Substitutions in a nanobody against a Brevibacterium excisionase-family DNA-binding protein

A tryptophan, set among leucines and isoleucines on a helix, marked the site where a nanobody was modelled against the DNA binding domain-containing protein of the excisionase family from Brevibacterium. All structures and effects on binding described here were computed, and none was checked by experiment.

Target sequence: MSDSPMRPRAYSTTDAAKYLGISRHTLEAWRVQGRGPAYRRLGTGHAARAMYLVEDLDSWIDSLETVGGGR

Starting nanobody: QVQLVETGGGLVQAGGSLRLSCAASGSTFSIWSTGWFRQAPGKEREFVATIRVRGGRTYYADSVKGRFTISRDNGKNMVYLQMHSLKPEDTAIYYCAARVLDYETIKTVYRYWGQGTQVTVSS

This is the structural model for those sequences.
């Protein structure tokens, strides 16, 4: 119960968007715009898929300003 | 999308202890931190403590350090504020708040707030 067969350390675009609380479309747009969290390309050529490491998602969020300052 | 409900407020004598609870529901996976704020009559709302979902790192206002402890349960839908050595100056409405990503500005913000729970510390 405490354990699935694997806990993902990397998310697809869809799952990363869910993790961030945004739409997949928003996250894809950020990639095109050069914004948002770091990601990896897995595979070759046009079939390469974007994958997001949990640590990169967390680090990116931690780097963002909090409205009104502080934490 | 996120609903927060505080419980555990009440009347307590100075030097006493009280534990506040914050239950979150809805899109709780979007919460990056849960914090406690308080507002005494005639004063501005002030930060009390916050806990990050990732890693559980905590931060406290100087006025409560050493007396208050913020924590999360293993289920991660409950956040607690354990208060010890309470003083009359701690009298306030205590609010739970959730910090989330604002995708339009690419900043975080305490967007979701509970209704508050009254804590009254008598001398």
């Amino acid at each position: 119960m405490s354990d699935s067969p694997m806990r993902p350390r990397a998310y697809s675009t869809t799952d990363a968007a869910k993790y961030l609380g945004i739409s997949r479309h928003t996250l894809e747009a950020w990639r095109v715009q050069g914004r948002g969290p770091a990601y990896r390309r897995l595979g070759t050529g046009h079939a390469a898929r974007a994958m997001y490491l949990v640590e990169d998602l967390d680090s990116w969020i931690d780097s963002l300003e909090t409205v009104g300052g502080g934490r | 999308q996120v609903q927060l409900v505080e419980t555990g407020g009440g009347l307590v004598q100075a030097g006493g202890s009280l534990r506040l609870s914050c239950a979150a529901s809805g899109s709780t996976f979007s919460i990056w931190s849960t914090g406690w704020f308080r507002q005494a009559p005639g004063k501005e709302r002030e930060f009390v403590a916050t806990i990050r979902v990732r890693g559980g790192r905590t931060y406290y206002a100087d006025s409560v350090k050493g007396r208050f402890t913020i924590s999360r349960d293993n289920g991660k839908n409950m956040v607690y504020l354990q208060m010890h050595s309470l003083k009359p100056e701690d009298t306030a409405i205590y609010y739970c708040a959730a910090r989330v990503l604002d995708y339009e500005t690419i900043k975080t913000v305490y967007r979701y707030w509970g209704q508050g729970t009254q804590v009254t510390v008598s001398s």

Numbering runs sequentially along each chain, without an antibody scheme. At the start, the nanobody's CDR3 loop covered that tryptophan, Trp60, along with the target's Trp30, and ran beside the target's tail from Leu64 to Arg71. CDR2 arginines paired with the target's Asp58 and Asp62, while CDR1 lay near its Tyr19. Every substitution below was in the nanobody, and each trial was compared with the parent sequence, the best design up to that point.

Trial 1. The combination p.Ser30Leu/p.Leu101Phe/p.Lys107Arg was predicted to weaken binding. In CDR3, Phe101 spread beyond the target's Trp60 to Ile22, Trp30, Ile61 and Leu64, but Arg107 lacked the salt bridge that lysine had made with the target's Glu65. Leu30 in CDR1 found no steady partner. The lost charge pair may have outweighed the broader hydrophobic contact, although no substitution was tested alone.

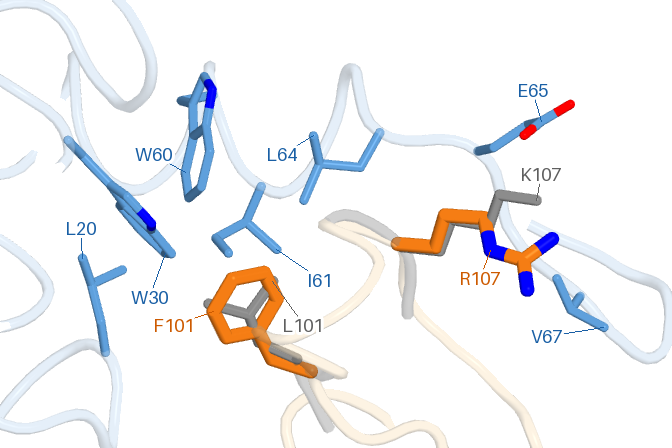
The p.Leu101Phe and p.Lys107Arg substitutions near target Trp30, Trp60, Leu64 and Glu65, with old side chains gray, new ones orange and target residues blue. The close-ups each come from a single predicted structure, whose polar contacts are dashed; the text goes by what most predictions agree on, which may be fewer bonds.

Trial 2. With p.Arg52Pro, the complex was predicted to be strongly destabilized. Arg52 in CDR2 had formed a salt bridge with the target's Asp62, and the variant could not be placed reliably. Proline removes the charge and restricts the backbone, and either could have been responsible.

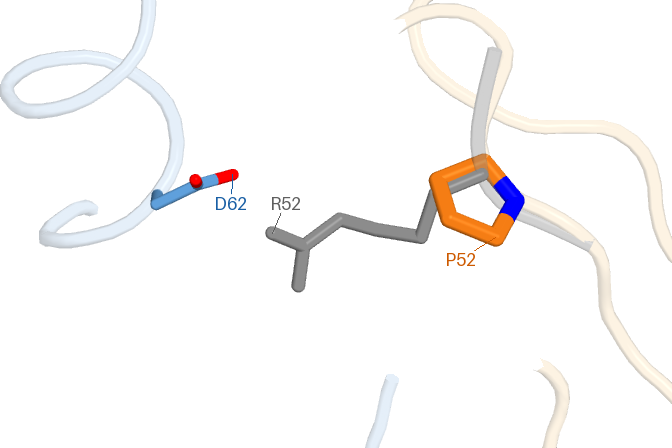
The p.Arg52Pro variant laid onto the parent's pose, beside target Asp62.

Trial 3. The CDR1 substitution p.Phe29Glu was predicted to be damaging. Phenylalanine had only grazed the target's Lys18, Tyr19 and Gly21, and glutamate still brushed Lys18 and Tyr19. So small a change in contacts did not explain the result.

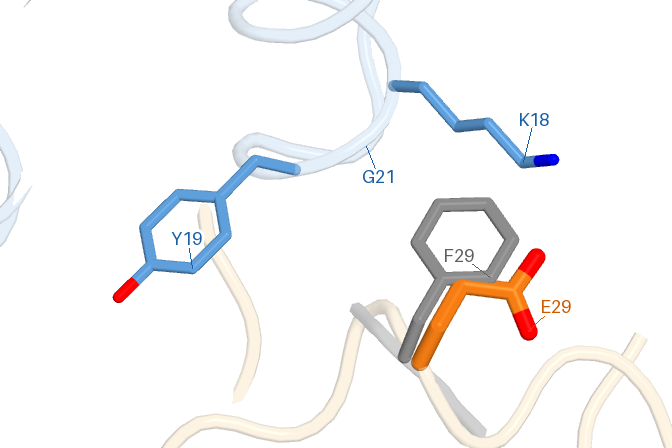
The p.Phe29Glu substitution near target Lys18, Tyr19 and Gly21.

Trial 4. Together, p.Tyr59Arg/p.Ile106Leu/p.Lys107Trp were predicted to weaken binding greatly. No dependable binding mode emerged. In the parent sequence, Tyr59 of CDR2 had rested against the target's Arg71, Ile106 of CDR3 against Trp30, Arg35, Trp60 and Leu64, and Lys107 had paired with Glu65. Charge repulsion, a reshaped hydrophobic contact and a lost salt bridge were all possible causes.

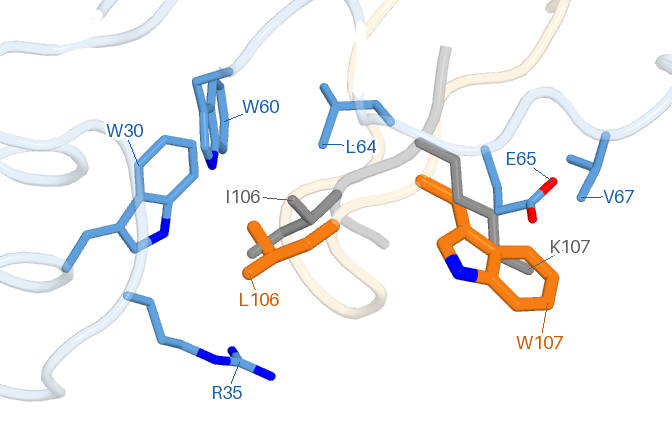
The p.Ile106Leu and p.Lys107Trp substitutions with target Trp30, Arg35, Trp60, Leu64, Glu65 and Val67.

Trial 5. On its own, p.Tyr59Leu was predicted to be tolerated, with no clear gain. Leucine gave up the tyrosine's contact with the target's Arg71 and made no lasting replacement, suggesting that this contact contributed little. The parent sequence was kept.

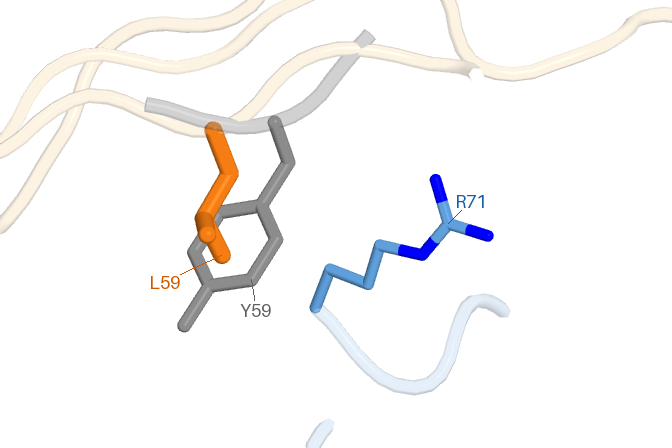
The p.Tyr59Leu substitution beside target Arg71.

Trial 6. The set p.Phe29Val/p.Arg52Leu/p.Tyr110Met was predicted to be highly damaging. The variant's position on the target was uncertain. Beyond altering the marginal Phe29, it removed the charge that paired with the target's Asp62 and the CDR3 tyrosine that lay against Arg71 and hydrogen-bonded to its backbone. The outcome echoed the earlier loss of Arg52, but the effects could not be separated.

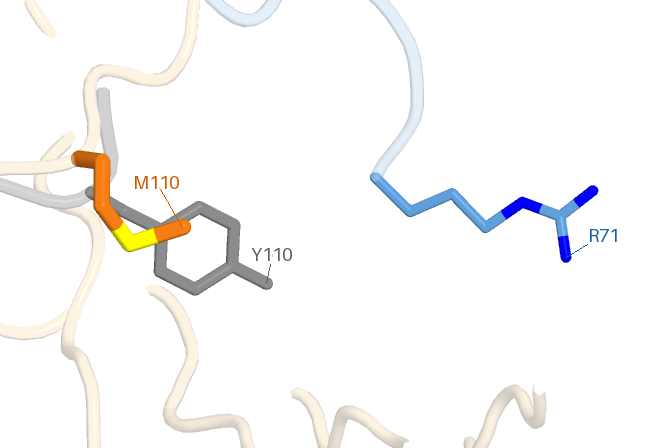
The p.Tyr110Met substitution, with the variant superimposed on the parent's pose, beside target Arg71.

Trial 7. A single change, p.Lys107Tyr, was predicted to destabilize the complex severely. Lysine had lain along the target's Glu65 and Val67, offering a flexible hydrocarbon stem and a positive tip for the glutamate. Tyrosine, rigid and neutral, yielded no trustworthy placement. The salt bridge therefore probably mattered, consistent with the arginine and tryptophan variants.

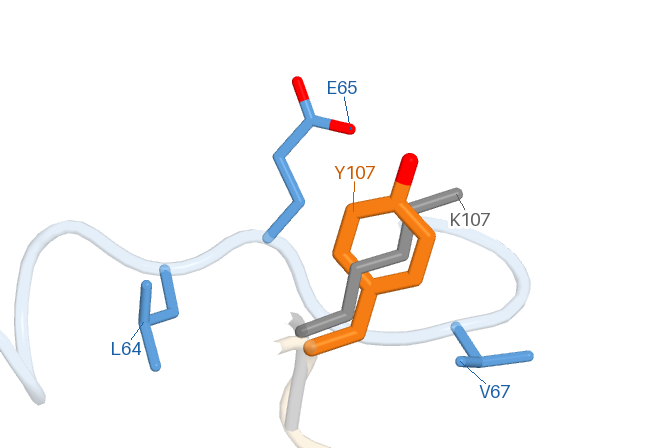
The p.Lys107Tyr substitution near target Leu64, Glu65 and Val67.

Trial 8. Binding was predicted to weaken with p.Phe29Gly/p.Thr50Gly/p.Thr108Asn. Neither glycine held a contact, so CDR2 position 50 no longer touched the target's Arg71. In CDR3, Asn108 kept the main-chain hydrogen bonds to the target's Glu65 and Val67 and added one to the backbone of Ile61, but lost threonine's hydrogen bond to Thr66 and its contact with Leu64. Those losses, or the flexibility of glycine, may have accounted for the decline.

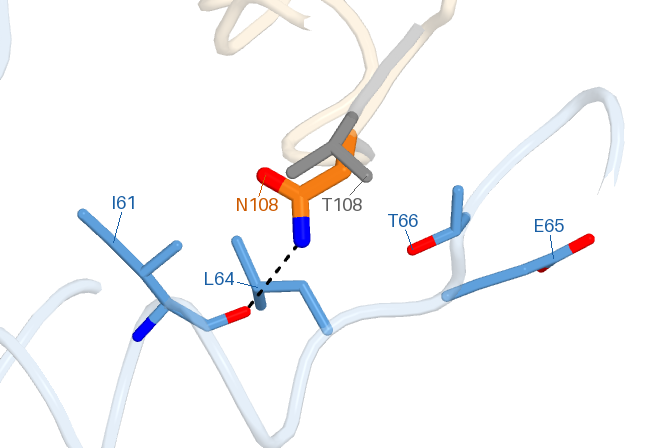
The p.Thr108Asn substitution with target Ile61, Leu64, Glu65 and Thr66.

Trial 9. In CDR1, p.Trp32Ile was predicted to be advantageous. Tryptophan had leaned on the target's Tyr19, Asp58 and Ile61, whereas isoleucine only skimmed Leu20 and Ile61. Elsewhere, however, the nanobody's Phe29 reached Ile22, Arg52 reached Ile61, and Arg54 gained a hydrogen bond to the backbone of Lys18. Removing bulk may have let the surrounding loops settle better. This variant became the parent sequence.

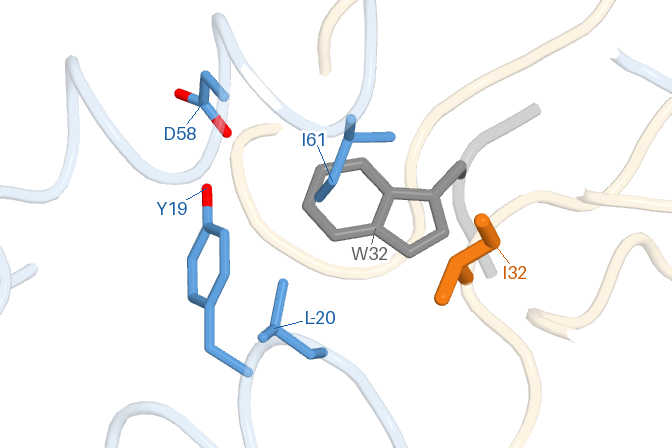
The p.Trp32Ile substitution among target Tyr19, Leu20, Asp58 and Ile61.

Trial 10. The substitution p.Thr108Glu was predicted to weaken binding sharply. Threonine had sat against the target's Leu64 and hydrogen-bonded to Thr66, where the two backbones paired. With glutamate, no convincing complex formed in the model. A longer, negative side chain probably suited neither this close fit nor the nearby Asp62 and Glu65 of the target.

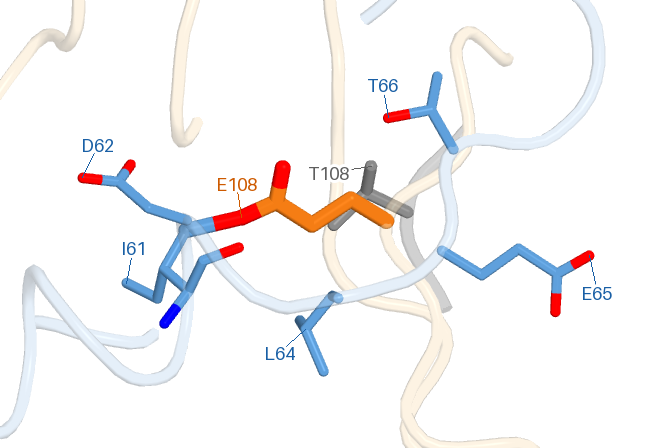
The p.Thr108Glu substitution near target Ile61, Asp62, Leu64, Glu65 and Thr66.

Trial 11. In CDR2, p.Arg54Ile was predicted to stabilize the complex. Isoleucine kept arginine's contact with the target's Tyr19 but could not supply its hydrogen bonds to the Lys18 and Tyr19 backbone. The nanobody's Ile32 settled against Leu20, and framework residues Phe37 and Phe47 met the target's Gly69 and Gly70, while Phe29 lost contacts. The benefit may have come from this wider adjustment, and Ile54 was carried forward.

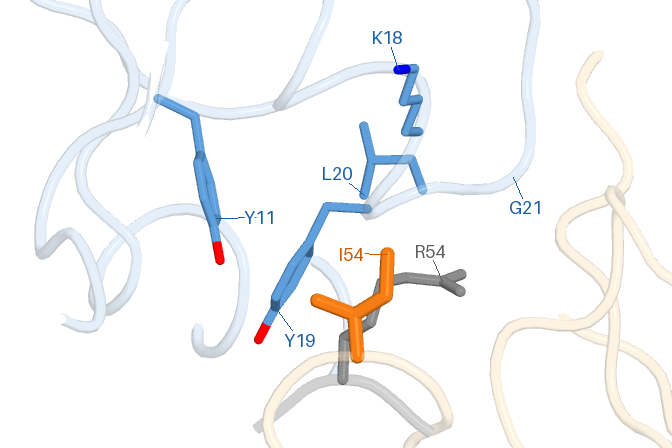
The p.Arg54Ile substitution near target Lys18, Tyr19 and Leu20.

Trial 12. The trio p.Ile54Leu/p.Tyr103Phe/p.Tyr110Gln was predicted to be very damaging. It left the binding mode unresolved. Ile54 had touched the target's Tyr19, and Tyr103 in CDR3 its Thr26 and Trp30; both received similar side chains. Glutamine was a greater departure, since Tyr110 had lain against Thr66 and Arg71 and hydrogen-bonded to the tail's backbone. That made it a plausible but unproven cause.

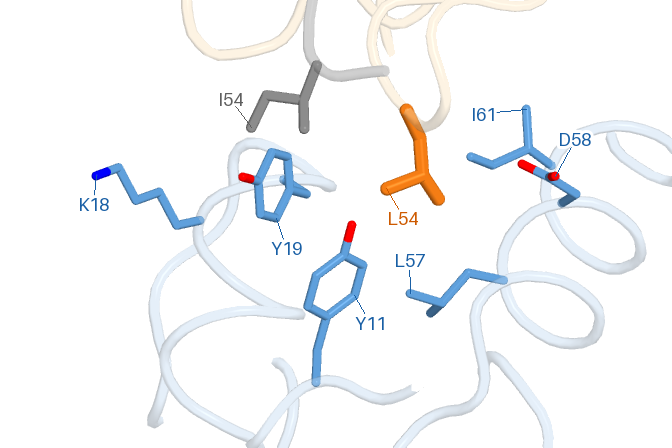
The p.Ile54Leu substitution near target Lys18, Tyr19, Asp58 and Ile61.

Trial 13. Introducing p.Phe29Ser was predicted to be tolerated, leaving binding about the same. Both side chains made only glancing contact with the target's Gly21, so the ring seemed dispensable in this background. The parent sequence retained phenylalanine.

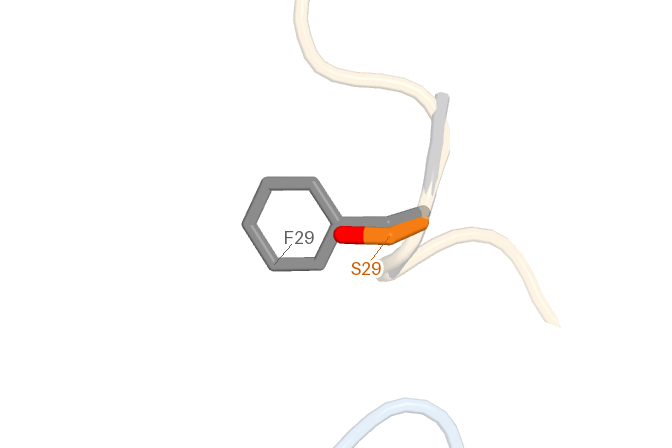
The p.Phe29Ser substitution, with no target residue close enough to be drawn.

Trial 14. For p.Leu101Asp, the prediction was a large destabilization of the complex. Leucine had by now occupied a hydrophobic patch formed by the target's Leu20, Ile22, Trp30 and Trp60. The aspartate variant had no credible placement, probably because burying a charge there would strip away its water without offering a partner.

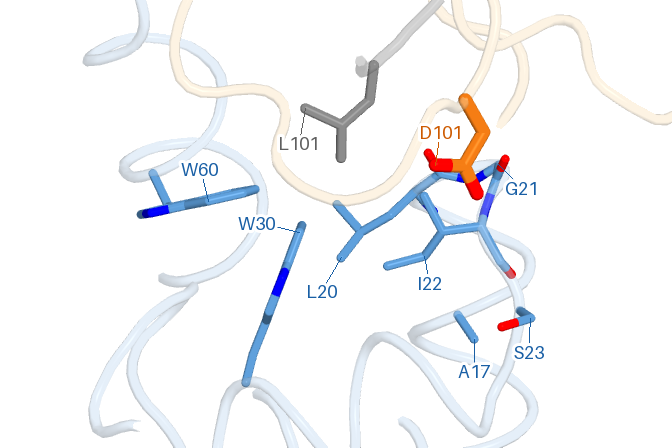
The p.Leu101Asp variant laid onto the parent's pose, near target Leu20, Ile22, Trp30 and Trp60.

Trial 15. The change p.Ile32Gln was predicted to weaken binding markedly. Glutamine exchanged nonpolar contact with the target's Leu20 for a hydrogen bond to its backbone. The framework contacts with Gly69 and Gly70 disappeared, as did one between the nanobody's Arg57 and the target's Asp58, although CDR3 gained contacts with the tail. Considered alongside tryptophan, this suggested that position 32 suited a side chain both compact and hydrophobic.

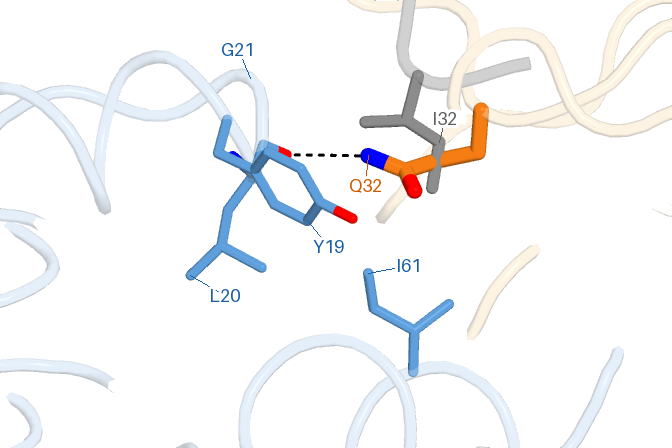
The p.Ile32Gln substitution beside target Tyr19, Leu20, Gly21 and Ile61.

Trial 16. The combination p.Ile54Arg/p.Leu101Ile/p.Tyr103Pro was predicted to strengthen binding. The restored Arg54 lay against the target's Tyr19 and hydrogen-bonded to its backbone. Ile101 kept Leu20 and Trp60, trading Ile22 and Trp30 for Leu64, while Pro103 only brushed the Thr26 and Trp30 that tyrosine had covered. The framework contacts with the tail were lost. Proline may have stiffened CDR3, but no single substitution could be credited, particularly as arginine had earlier fared worse than isoleucine at position 54. All three were kept.

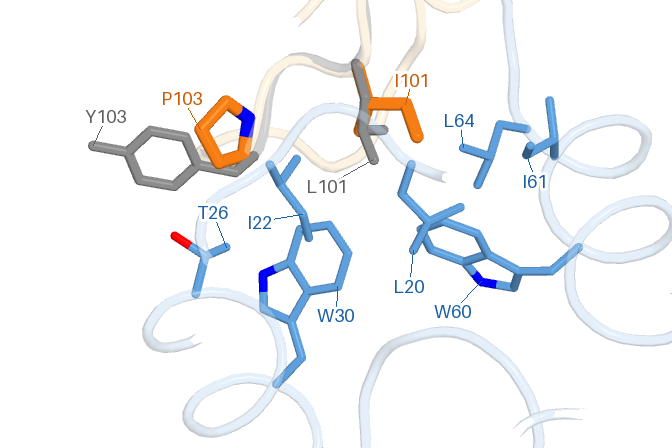
The p.Leu101Ile and p.Tyr103Pro substitutions near target Leu20, Thr26, Trp30, Trp60 and Leu64.

That variant was the best overall. It differed from the start by p.Trp32Ile/p.Leu101Ile/p.Tyr103Pro, had a confidently modelled interface and was predicted to bind far better.

Final nanobody: QVQLVETGGGLVQAGGSLRLSCAASGSTFSIISTGWFRQAPGKEREFVATIRVRGGRTYYADSVKGRFTISRDNGKNMVYLQMHSLKPEDTAIYYCAARVIDPETIKTVYRYWGQGTQVTVSS

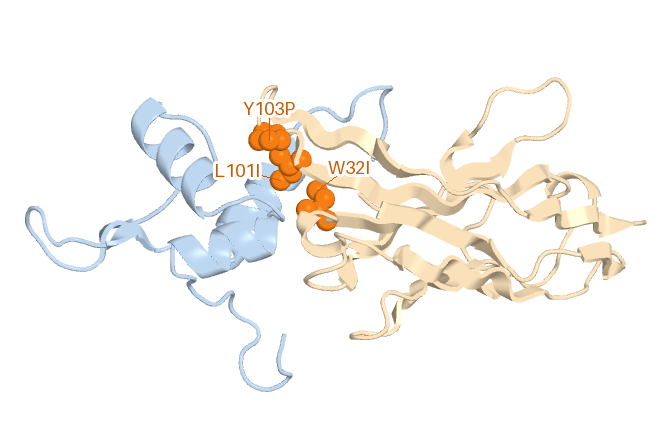
The whole final complex, with the target pale blue, the nanobody pale orange and side chains differing from the start as orange spheres.

For this target, the predictions favored aliphatic side chains on the hydrophobic surface: nanobody Ile32 against Leu20, Ile101 against Leu20, Trp60 and Leu64, and Ile106 against Trp30 and Trp60. They favored positive partners for the target's acids, with Arg52 at Asp58 and Asp62 and Lys107 at Glu65. Along the tail, they favored the small Thr108, pairing backbones and hydrogen-bonding to Thr66, and keeping Tyr110 against Arg71, although positions 106 and 110 were never varied alone. Nanobody positions 29 and 59 allowed some freedom, and the preference at 54 appeared to depend on context. The predictions argued against acidic residues at 29, 101 and 108, tryptophan or glutamine at 32, proline at 52 and aromatic rings at 107.